# Designing a minibinder against a Pseudoclavibacter DUF3168 protein

The target is a DUF3168 domain-containing protein from Pseudoclavibacter.

Target sequence: MARVTPPDLELWLADYGRSQLPGVMLGNKFPGGELPDGLIVIQDFSGIKTPPLSFERRVGFTVIAGTRSNDKPAGDLARLALGIFSDPYLPFLDGPITSIDDDDIIGPERVAETQDRARCYFTVGYTVVGST

Starting binder: SLDELKEAAEKIKSSEAFKRKPDDPEEAFDEMEALKEVMGRMQAALAELKARNPNDPEYQELKRLQMEFLDLYMEFQRIQQ

Co-folded model of the target and the binder:
Amino acid sequence: MARVTPPDLELWLADYGRSQLPGVMLGNKFPGGELPDGLIVIQDFSGIKTPPLSFERRVGFTVIAGTRSNDKPAGDLARLALGIFSDPYLPFLDGPITSIDDDDIIGPERVAETQDRARCYFTVGYTVVGST
Amino acid sequence: SLDELKEAAEKIKSSEAFKRKPDDPEEAFDEMEALKEVMGRMQAALAELKARNPNDPEYQELKRLQMEFLDLYMEFQRIQQ
């Protein structure tokens, strides 16, 4: 049957993240206009495909909080979000994730931001199964 | 390979969409999807290099390249809004 597509995993992770991080805006695009106090942008970047029985996905998480001069909130939110999105309980939830590859976790790491905000980035690797 | 990823990334960076704001929304969408594919391949390569040797200069170089492309992707996304 159908495989899990990037929009489906991004939506699932965003919904899961909303349940874990009240007060933080989550989505798969930067919002237009004013950035919220806390923002996580979730992007399922298509990569090397595995055999059709399972699919490896590489998901990037962009975390915006604080300002350039007060960047602790971005680091704090990024570490919290990493824990949430790499929670070993994830494969037991009703959803597409069957495993988290700890070797694929990279970051969180501070990165440049053009606006007066602080930005962190981390990635998590997931194995997912197709079709919902 | 890393060399193939660098070459693919340079081809995308030289594309019309990244040289100026795209006039054609369909062209902008196609370039966005191409960049997402390269980003995903970079993530996979980074995971492999980290497992082999996180002190490898190629790992650090690819991390810097990934961040450069992520910034371009996010800026491109903002322009499309």

All structures and binding effects here are computer predictions, not measurements.

## 1. Q43S

True or false: Q43S would cost the binder some predicted binding. True, so the starting sequence remains the working design. The binder's Q43, in helix 2, rests against the target's R58 and T123. With serine, the model cannot place the binder reliably, perhaps because so short a side chain fails to reach them.

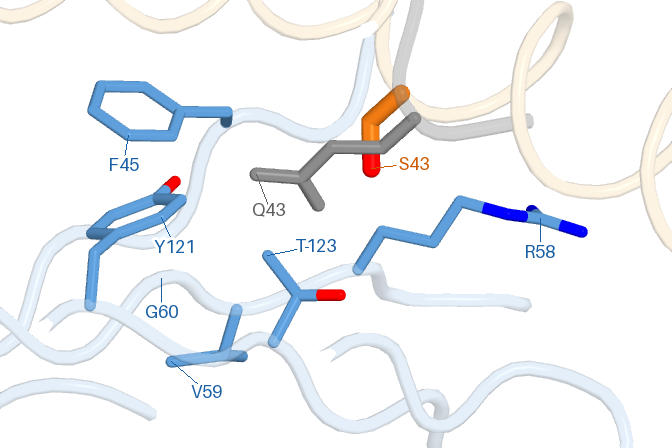
Q43S near target F45, R58 and T123, with the old side chain gray, the new one orange and target residues blue. Dashes in these pictures mark polar contacts in a single prediction; a bond that most other predictions lack is treated as absent in the text.

## 2. Q43M

Does Q43M help or harm predicted binding? It helps, and joins the working design. Methionine keeps glutamine's contacts with the target's R58 and T123 and adds F45 and V59. Similar in length but nonpolar, it probably fits better against the aromatic ring and the hydrocarbon portions of these residues.

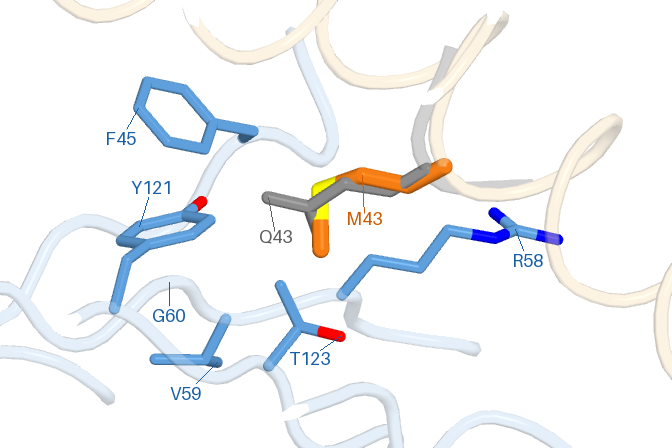
Q43M with target F45, R58, V59 and T123.

## 3. L70N

After L70N, how well is the binder expected to bind? Less well than before, so leucine stays. The binder's L70, in helix 3, lies against the target's F45 and Y121, and the asparagine design has no dependable docked structure. In these surroundings, a polar amide apparently does not make up for the lost hydrophobic contact.

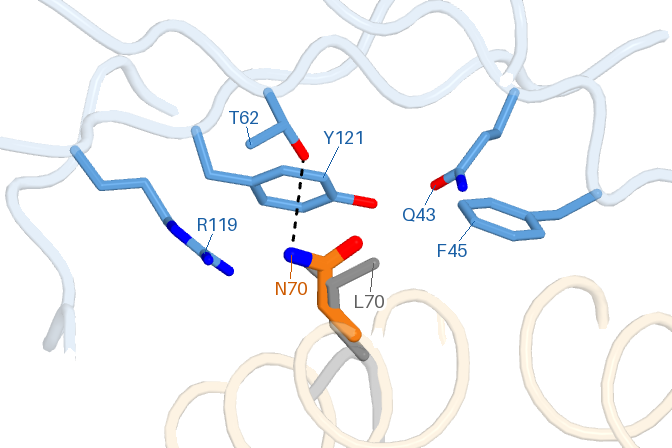
L70N with target Q43, F45, T62 and Y121.

## 4. E33L/L46R

True or false: E33L/L46R would weaken predicted binding. True, by a large margin, and neither edit is kept. In the binder's helix 2, E33 has no consistent partner, while L46 touches the target's I106. The edited binder's placement is uncertain. A charged arginine beside isoleucine is a plausible cause, but the loss could come from either edit.

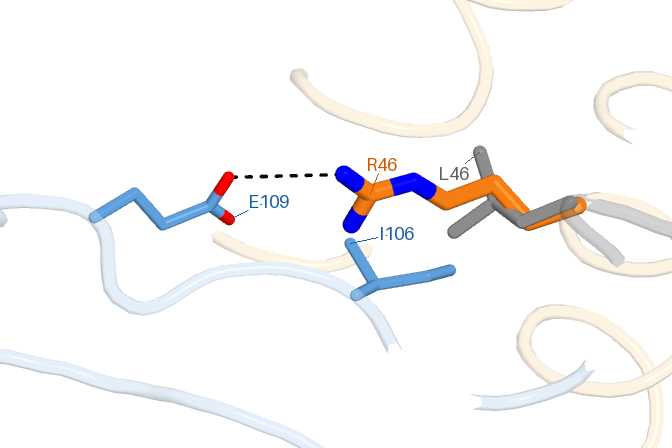
L46R with target I106 and E109.

## 5. E33D/M43G

Is E33D/M43G predicted to help or harm binding? It harms, and the working design stands. Glycine removes the binder side chain that meets the target's F45, R58, V59 and T123, and the model finds no convincing complex. That echoes the serine result at position 43, although the shortening of E33 may contribute too.

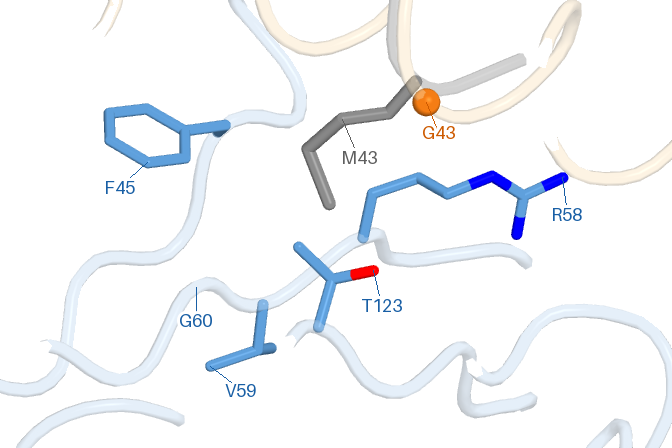
M43G with target F45, R58, V59 and T123.

## 6. A44E

With A44E, how well does the binder bind? Probably about as well as before, according to the model, so alanine stays. The binder's A44, in helix 2, touches the target's R58, and so does glutamate. Opposite charges could attract here, but no salt bridge appears.

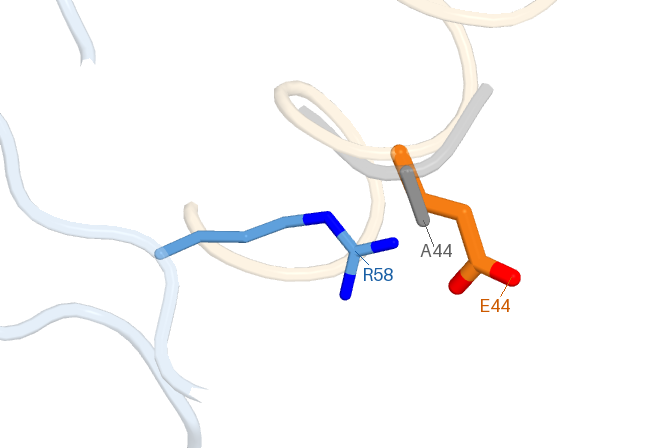
A44E beside target R58.

## 7. L70F

True or false: L70F would cost the binder predicted affinity. True, and the loss is large, so the edit is dropped. Leucine's fit against the target's F45 and Y121 gives way to a complex the model cannot resolve with confidence. Phenylalanine is hydrophobic too, so its bulk and rigid shape are the likelier problem.

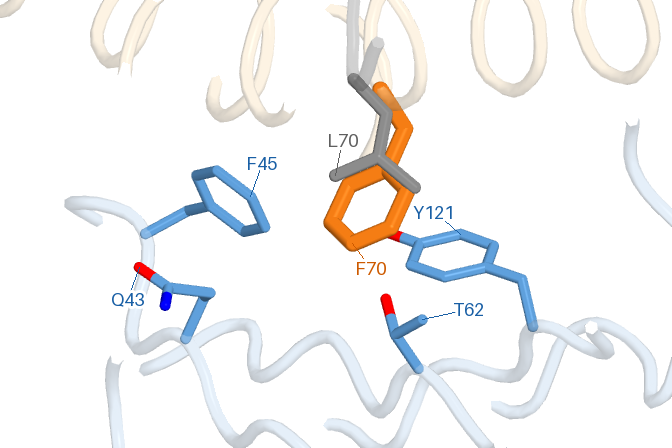
L70F with target Q43, F45, T62 and Y121.

## 8. A44L

Does A44L help or harm binding in the model? Neither, really, and it is not kept. Like alanine and glutamate, leucine contacts only the target's R58. With small, acidic and hydrophobic residues faring alike, binder position 44 seems to contribute little.

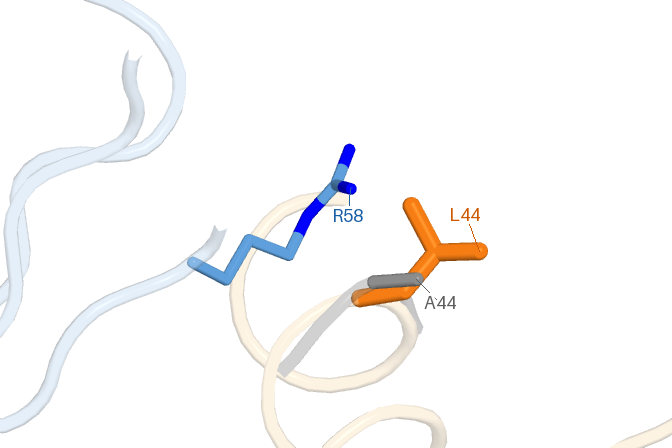
A44L beside target R58.

## 9. K63F

After K63F, how well is the binder predicted to bind? Better than before, and the edit enters the working design. The binder's K63, in helix 3, forms a salt bridge with the target's E109. Phenylalanine gives this up and nestles against I106, E109, V111 and Y121, while the binder's K50 and Y59 also gain contact with I106. Covering this largely nonpolar patch appears to be worth more than the charge pair.

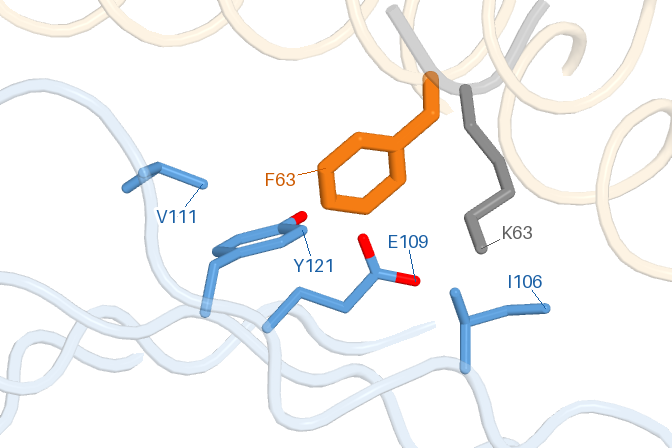
K63F with target I106, E109, V111 and Y121.

## 10. L46Y

True or false: L46Y would reduce predicted binding. True, so leucine remains. The binder's L46 now only grazes the target's I106, whereas tyrosine presses against it and hydrogen-bonds to E109. However, the binder's K50, Y59 and F63 all lose contact with I106. The larger ring probably makes its own contacts at its neighbors' expense.

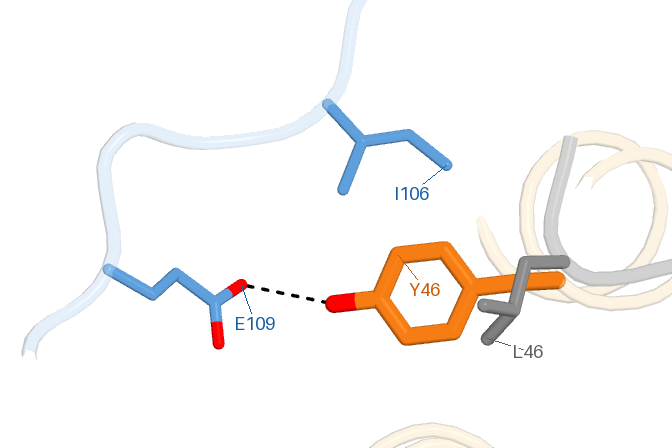
L46Y with target I106 and E109.

## 11. M67G

Should we expect M67G to help or harm binding? The prediction is severe harm, and methionine stays. The binder's M67, in helix 3, covers the target's V111 and Y121. With glycine, no trustworthy binding arrangement emerges. The edit removes hydrophobic surface and may also loosen the helix, since glycine makes the backbone more flexible.

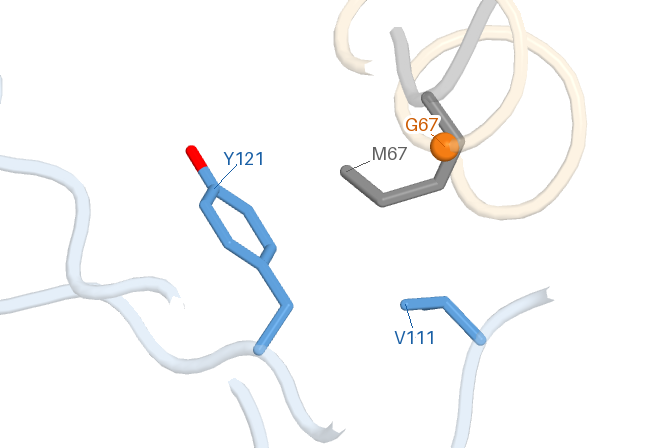
M67G with target V111 and Y121.

## 12. F63L/M74F

How well does the binder bind after F63L/M74F? About as well as before, by prediction, so the pair is not adopted. Leucine at binder position 63 only brushes the target's I106 and E109, and loses V111 and Y121. Farther along helix 3, phenylalanine at 74 keeps methionine's contacts with the target's F30 and T62 and adds V41 and Q43. The hydrogen bond to the target's Q43 also passes from the binder's Q77 to its Y73. A loss at 63 may offset a gain at 74, but this design cannot separate them.

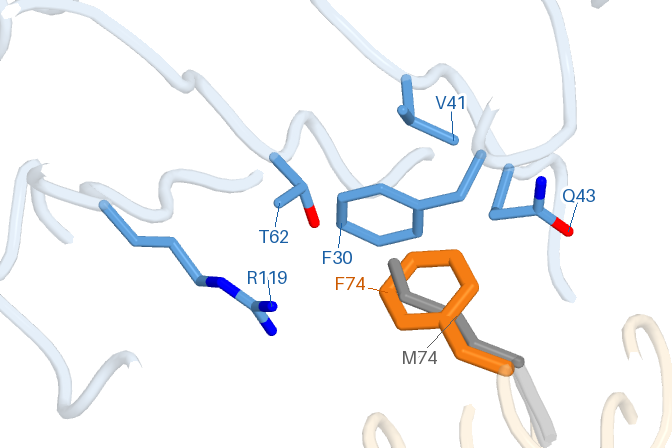
M74F with target F30, V41, Q43 and T62.

## 13. K50Y

True or false: K50Y would cost some predicted binding. False; binding is retained at about the same level, and the working design keeps lysine. The binder's K50, in helix 2, hydrogen-bonds to the backbone of the target's I105 and touches I106. Tyrosine keeps only the I106 contact, which the binder's F63 loses. The ring may compensate for these losses, or they may matter little.

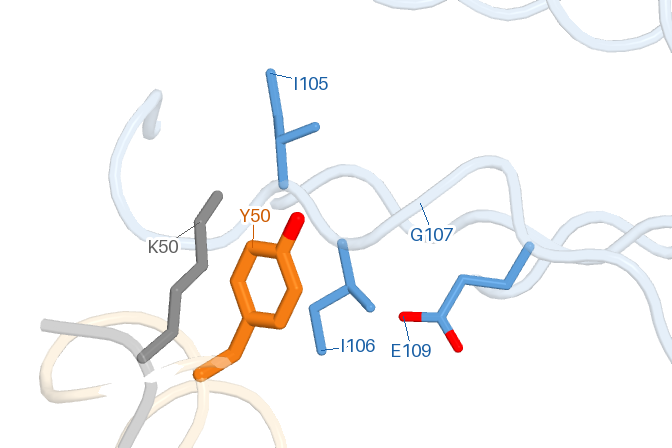
K50Y with target I105 and I106.

## 14. L70N/M74F

Does L70N/M74F help or harm predicted binding? It helps, and both edits are carried forward. The binder's N70 trades leucine's contacts with the target's F45 and Y121 for hydrogen bonds to Q43 and T62. One helical turn away, F74 extends methionine's reach from F30 and T62 to V41 and Q43. The binder's Q66 gains a hydrogen bond to the target's Y121, while its Q77 loses one to Q43.

L70N alone was unfavorable in design 3, so its value seems to depend on context. F74 may hold the amide where it can find polar partners, but F63 has also arrived since then, and neither edit of this pair can take sole credit.

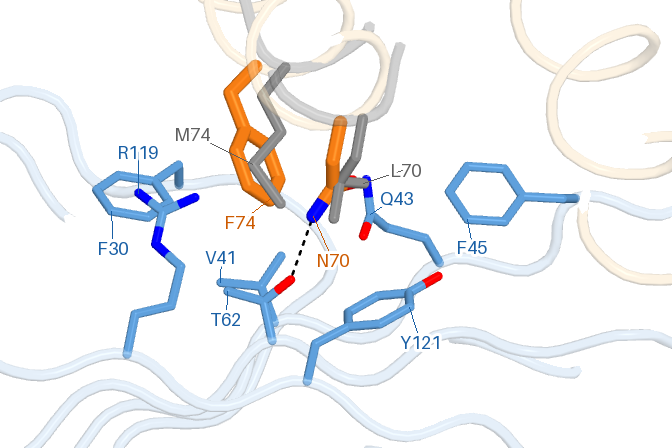
L70N/M74F with target F30, V41, Q43, F45, T62 and Y121.

## 15. E31K/A34E

After E31K/A34E, how well should the binder bind? Better than before, the model predicts, and both edits join the working design. Neither of these helix 2 positions has a lasting target contact before or after, and the binder's M43 loses touch with the target's V59. The contacts do not explain the gain. K31 and E34 are spaced suitably to stabilize the helix through charge pairing, but that is conjecture.

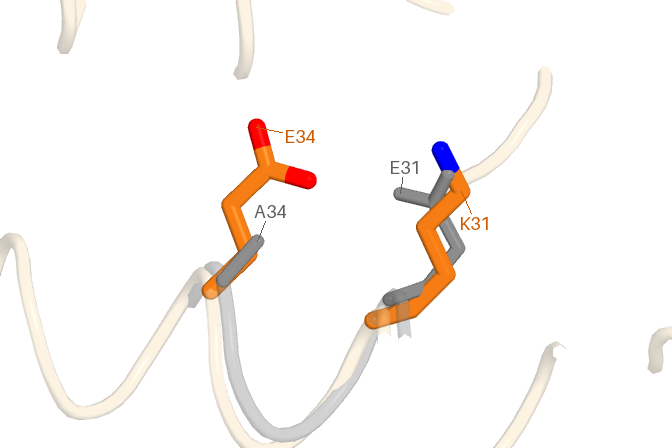
E31K/A34E, with no target residue close enough to be drawn.

## 16. Q66H

True or false: Q66H would weaken predicted binding. False; the binder gains, and histidine is kept. The binder's Q66, in helix 3, hydrogen-bonds to the target's Y121. Histidine preserves that bond and also lays its ring against F45 and Y121, plausibly restoring some of the cover that L70 once gave.

Helix 2 gains contacts as well. The binder's F29 meets the target's K49, and its E33 touches G47 and hydrogen-bonds to the backbone of I48. These may share in the improvement.

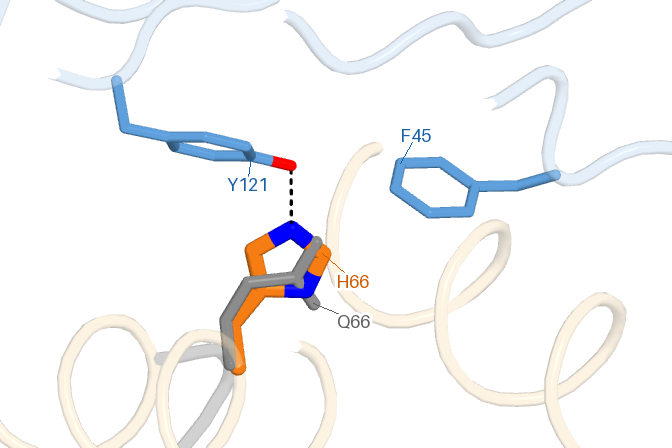
Q66H with target F45 and Y121.

## 17. F74I

Is F74I expected to help or harm binding? It harms, so phenylalanine stays. The binder's F74 spans the target's F30, V41, Q43 and T62, but isoleucine reaches only F30. Elsewhere, the binder's H66 loses the target's F45, E33 loses G47, and M43 exchanges V124 for V59. The site seems to need the reach of a broad ring as well as hydrophobicity.

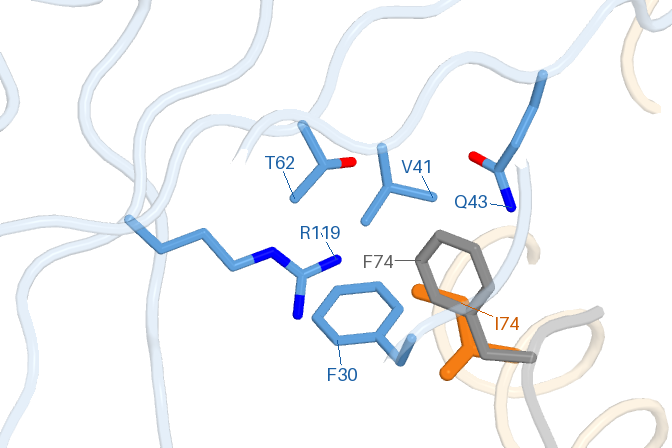
F74I with target F30, V41, Q43 and T62.

## 18. A44W/F74L

With A44W/F74L, how well is the binder predicted to bind? Far less well than before, and both edits are discarded. Tryptophan at binder position 44 still contacts just the target's R58. Leucine at 74 holds F30 and Q43 but loses V41 and T62. The binder's F29 and E33 also lose contacts along the target's G47–K49 loop, although its Q81 gains a hydrogen bond to the F30 backbone and M43 regains V59. The isoleucine result casts suspicion on F74L, but tryptophan's bulk could add to the damage.

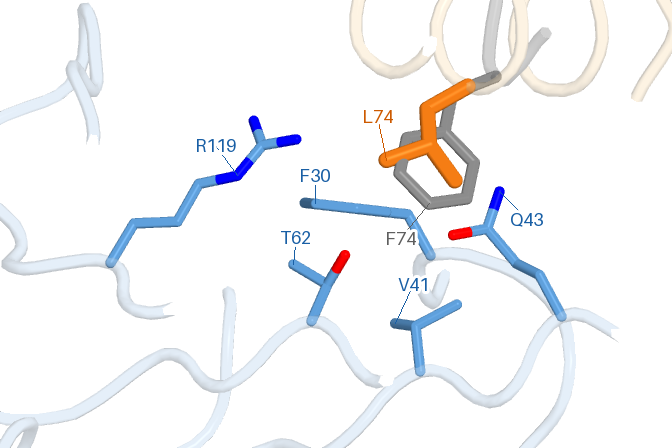
F74L with target F30, V41, Q43 and T62.

## 19. F63N

True or false: F63N would cost the binder predicted binding. True, a great deal of it, so phenylalanine remains. The binder's F63 sits against the target's I106, E109, V111 and Y121, whereas asparagine offers only a hydrogen bond to E109. As with the original lysine, a polar link to E109 seems a poor substitute for covering the surrounding patch.

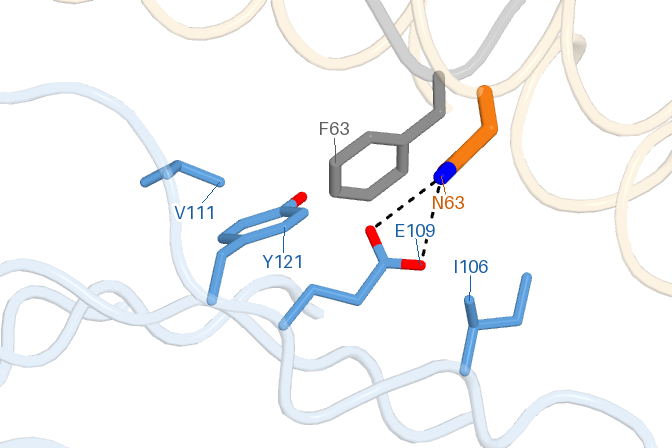
F63N with target I106, E109, V111 and Y121.

## What this target wants from a binder

The best overall is design 16, which carries E31K/A34E/Q43M/K63F/Q66H/L70N/M74F. Its interface is modelled with confidence, and it is predicted to bind far better than the starting binder.

Final binder: SLDELKEAAEKIKSSEAFKRKPDDPEEAFDKMEELKEVMGRMMAALAELKARNPNDPEYQELFRLHMEFNDLYFEFQRIQQ

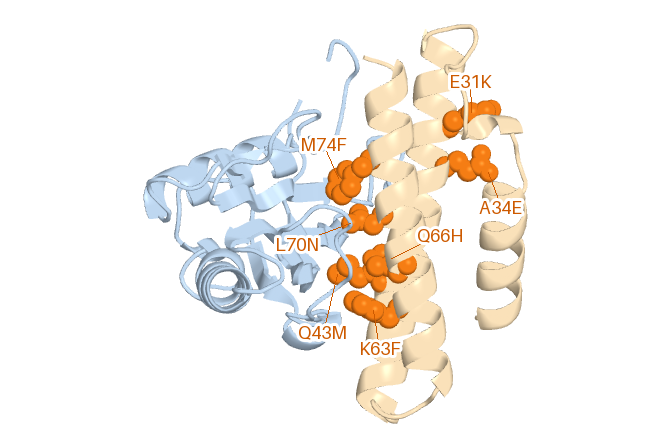
The final complex, with the target pale blue, the binder pale orange and side chains that differ from the start as orange spheres.

On the binder's helix 3, the predictions favor phenylalanine at 63 over the target's I106, V111 and Y121, with M67 covering V111 and Y121 beside it. A second phenylalanine, at 74, spans the target's F30, V41, Q43 and T62. Between them, position 66 favors histidine, which supplies both ring contact and a hydrogen bond at Y121. Asparagine at 70 bonds to the target's Q43 and T62, but is favored only in a design that also has F63 and F74. The binder's D71 keeps a salt bridge to the target's R119, though its importance is untested.

On helix 2, the predictions favor a long, flexible, nonpolar residue at 43, where methionine ends up against the target's R58, D104, T123 and V124. The binder's K36 and M39 lie against the target's F45, L46 and K50 engage I105–I106, and F29 and E33 meet the G47–K49 loop. Position 44 tolerates alanine, glutamate or leucine, and 50 tolerates tyrosine. K31 and E34 are favored as a pair without directly contacting the target.

The predictions argue against very small residues at binder positions 43 and 67, lysine or asparagine at 63, and branched aliphatic replacements for F74. They also disfavor tyrosine at 46 and phenylalanine at 70, where leucine does better. Large rings appear to pay off where they cover several target residues without displacing their neighbors.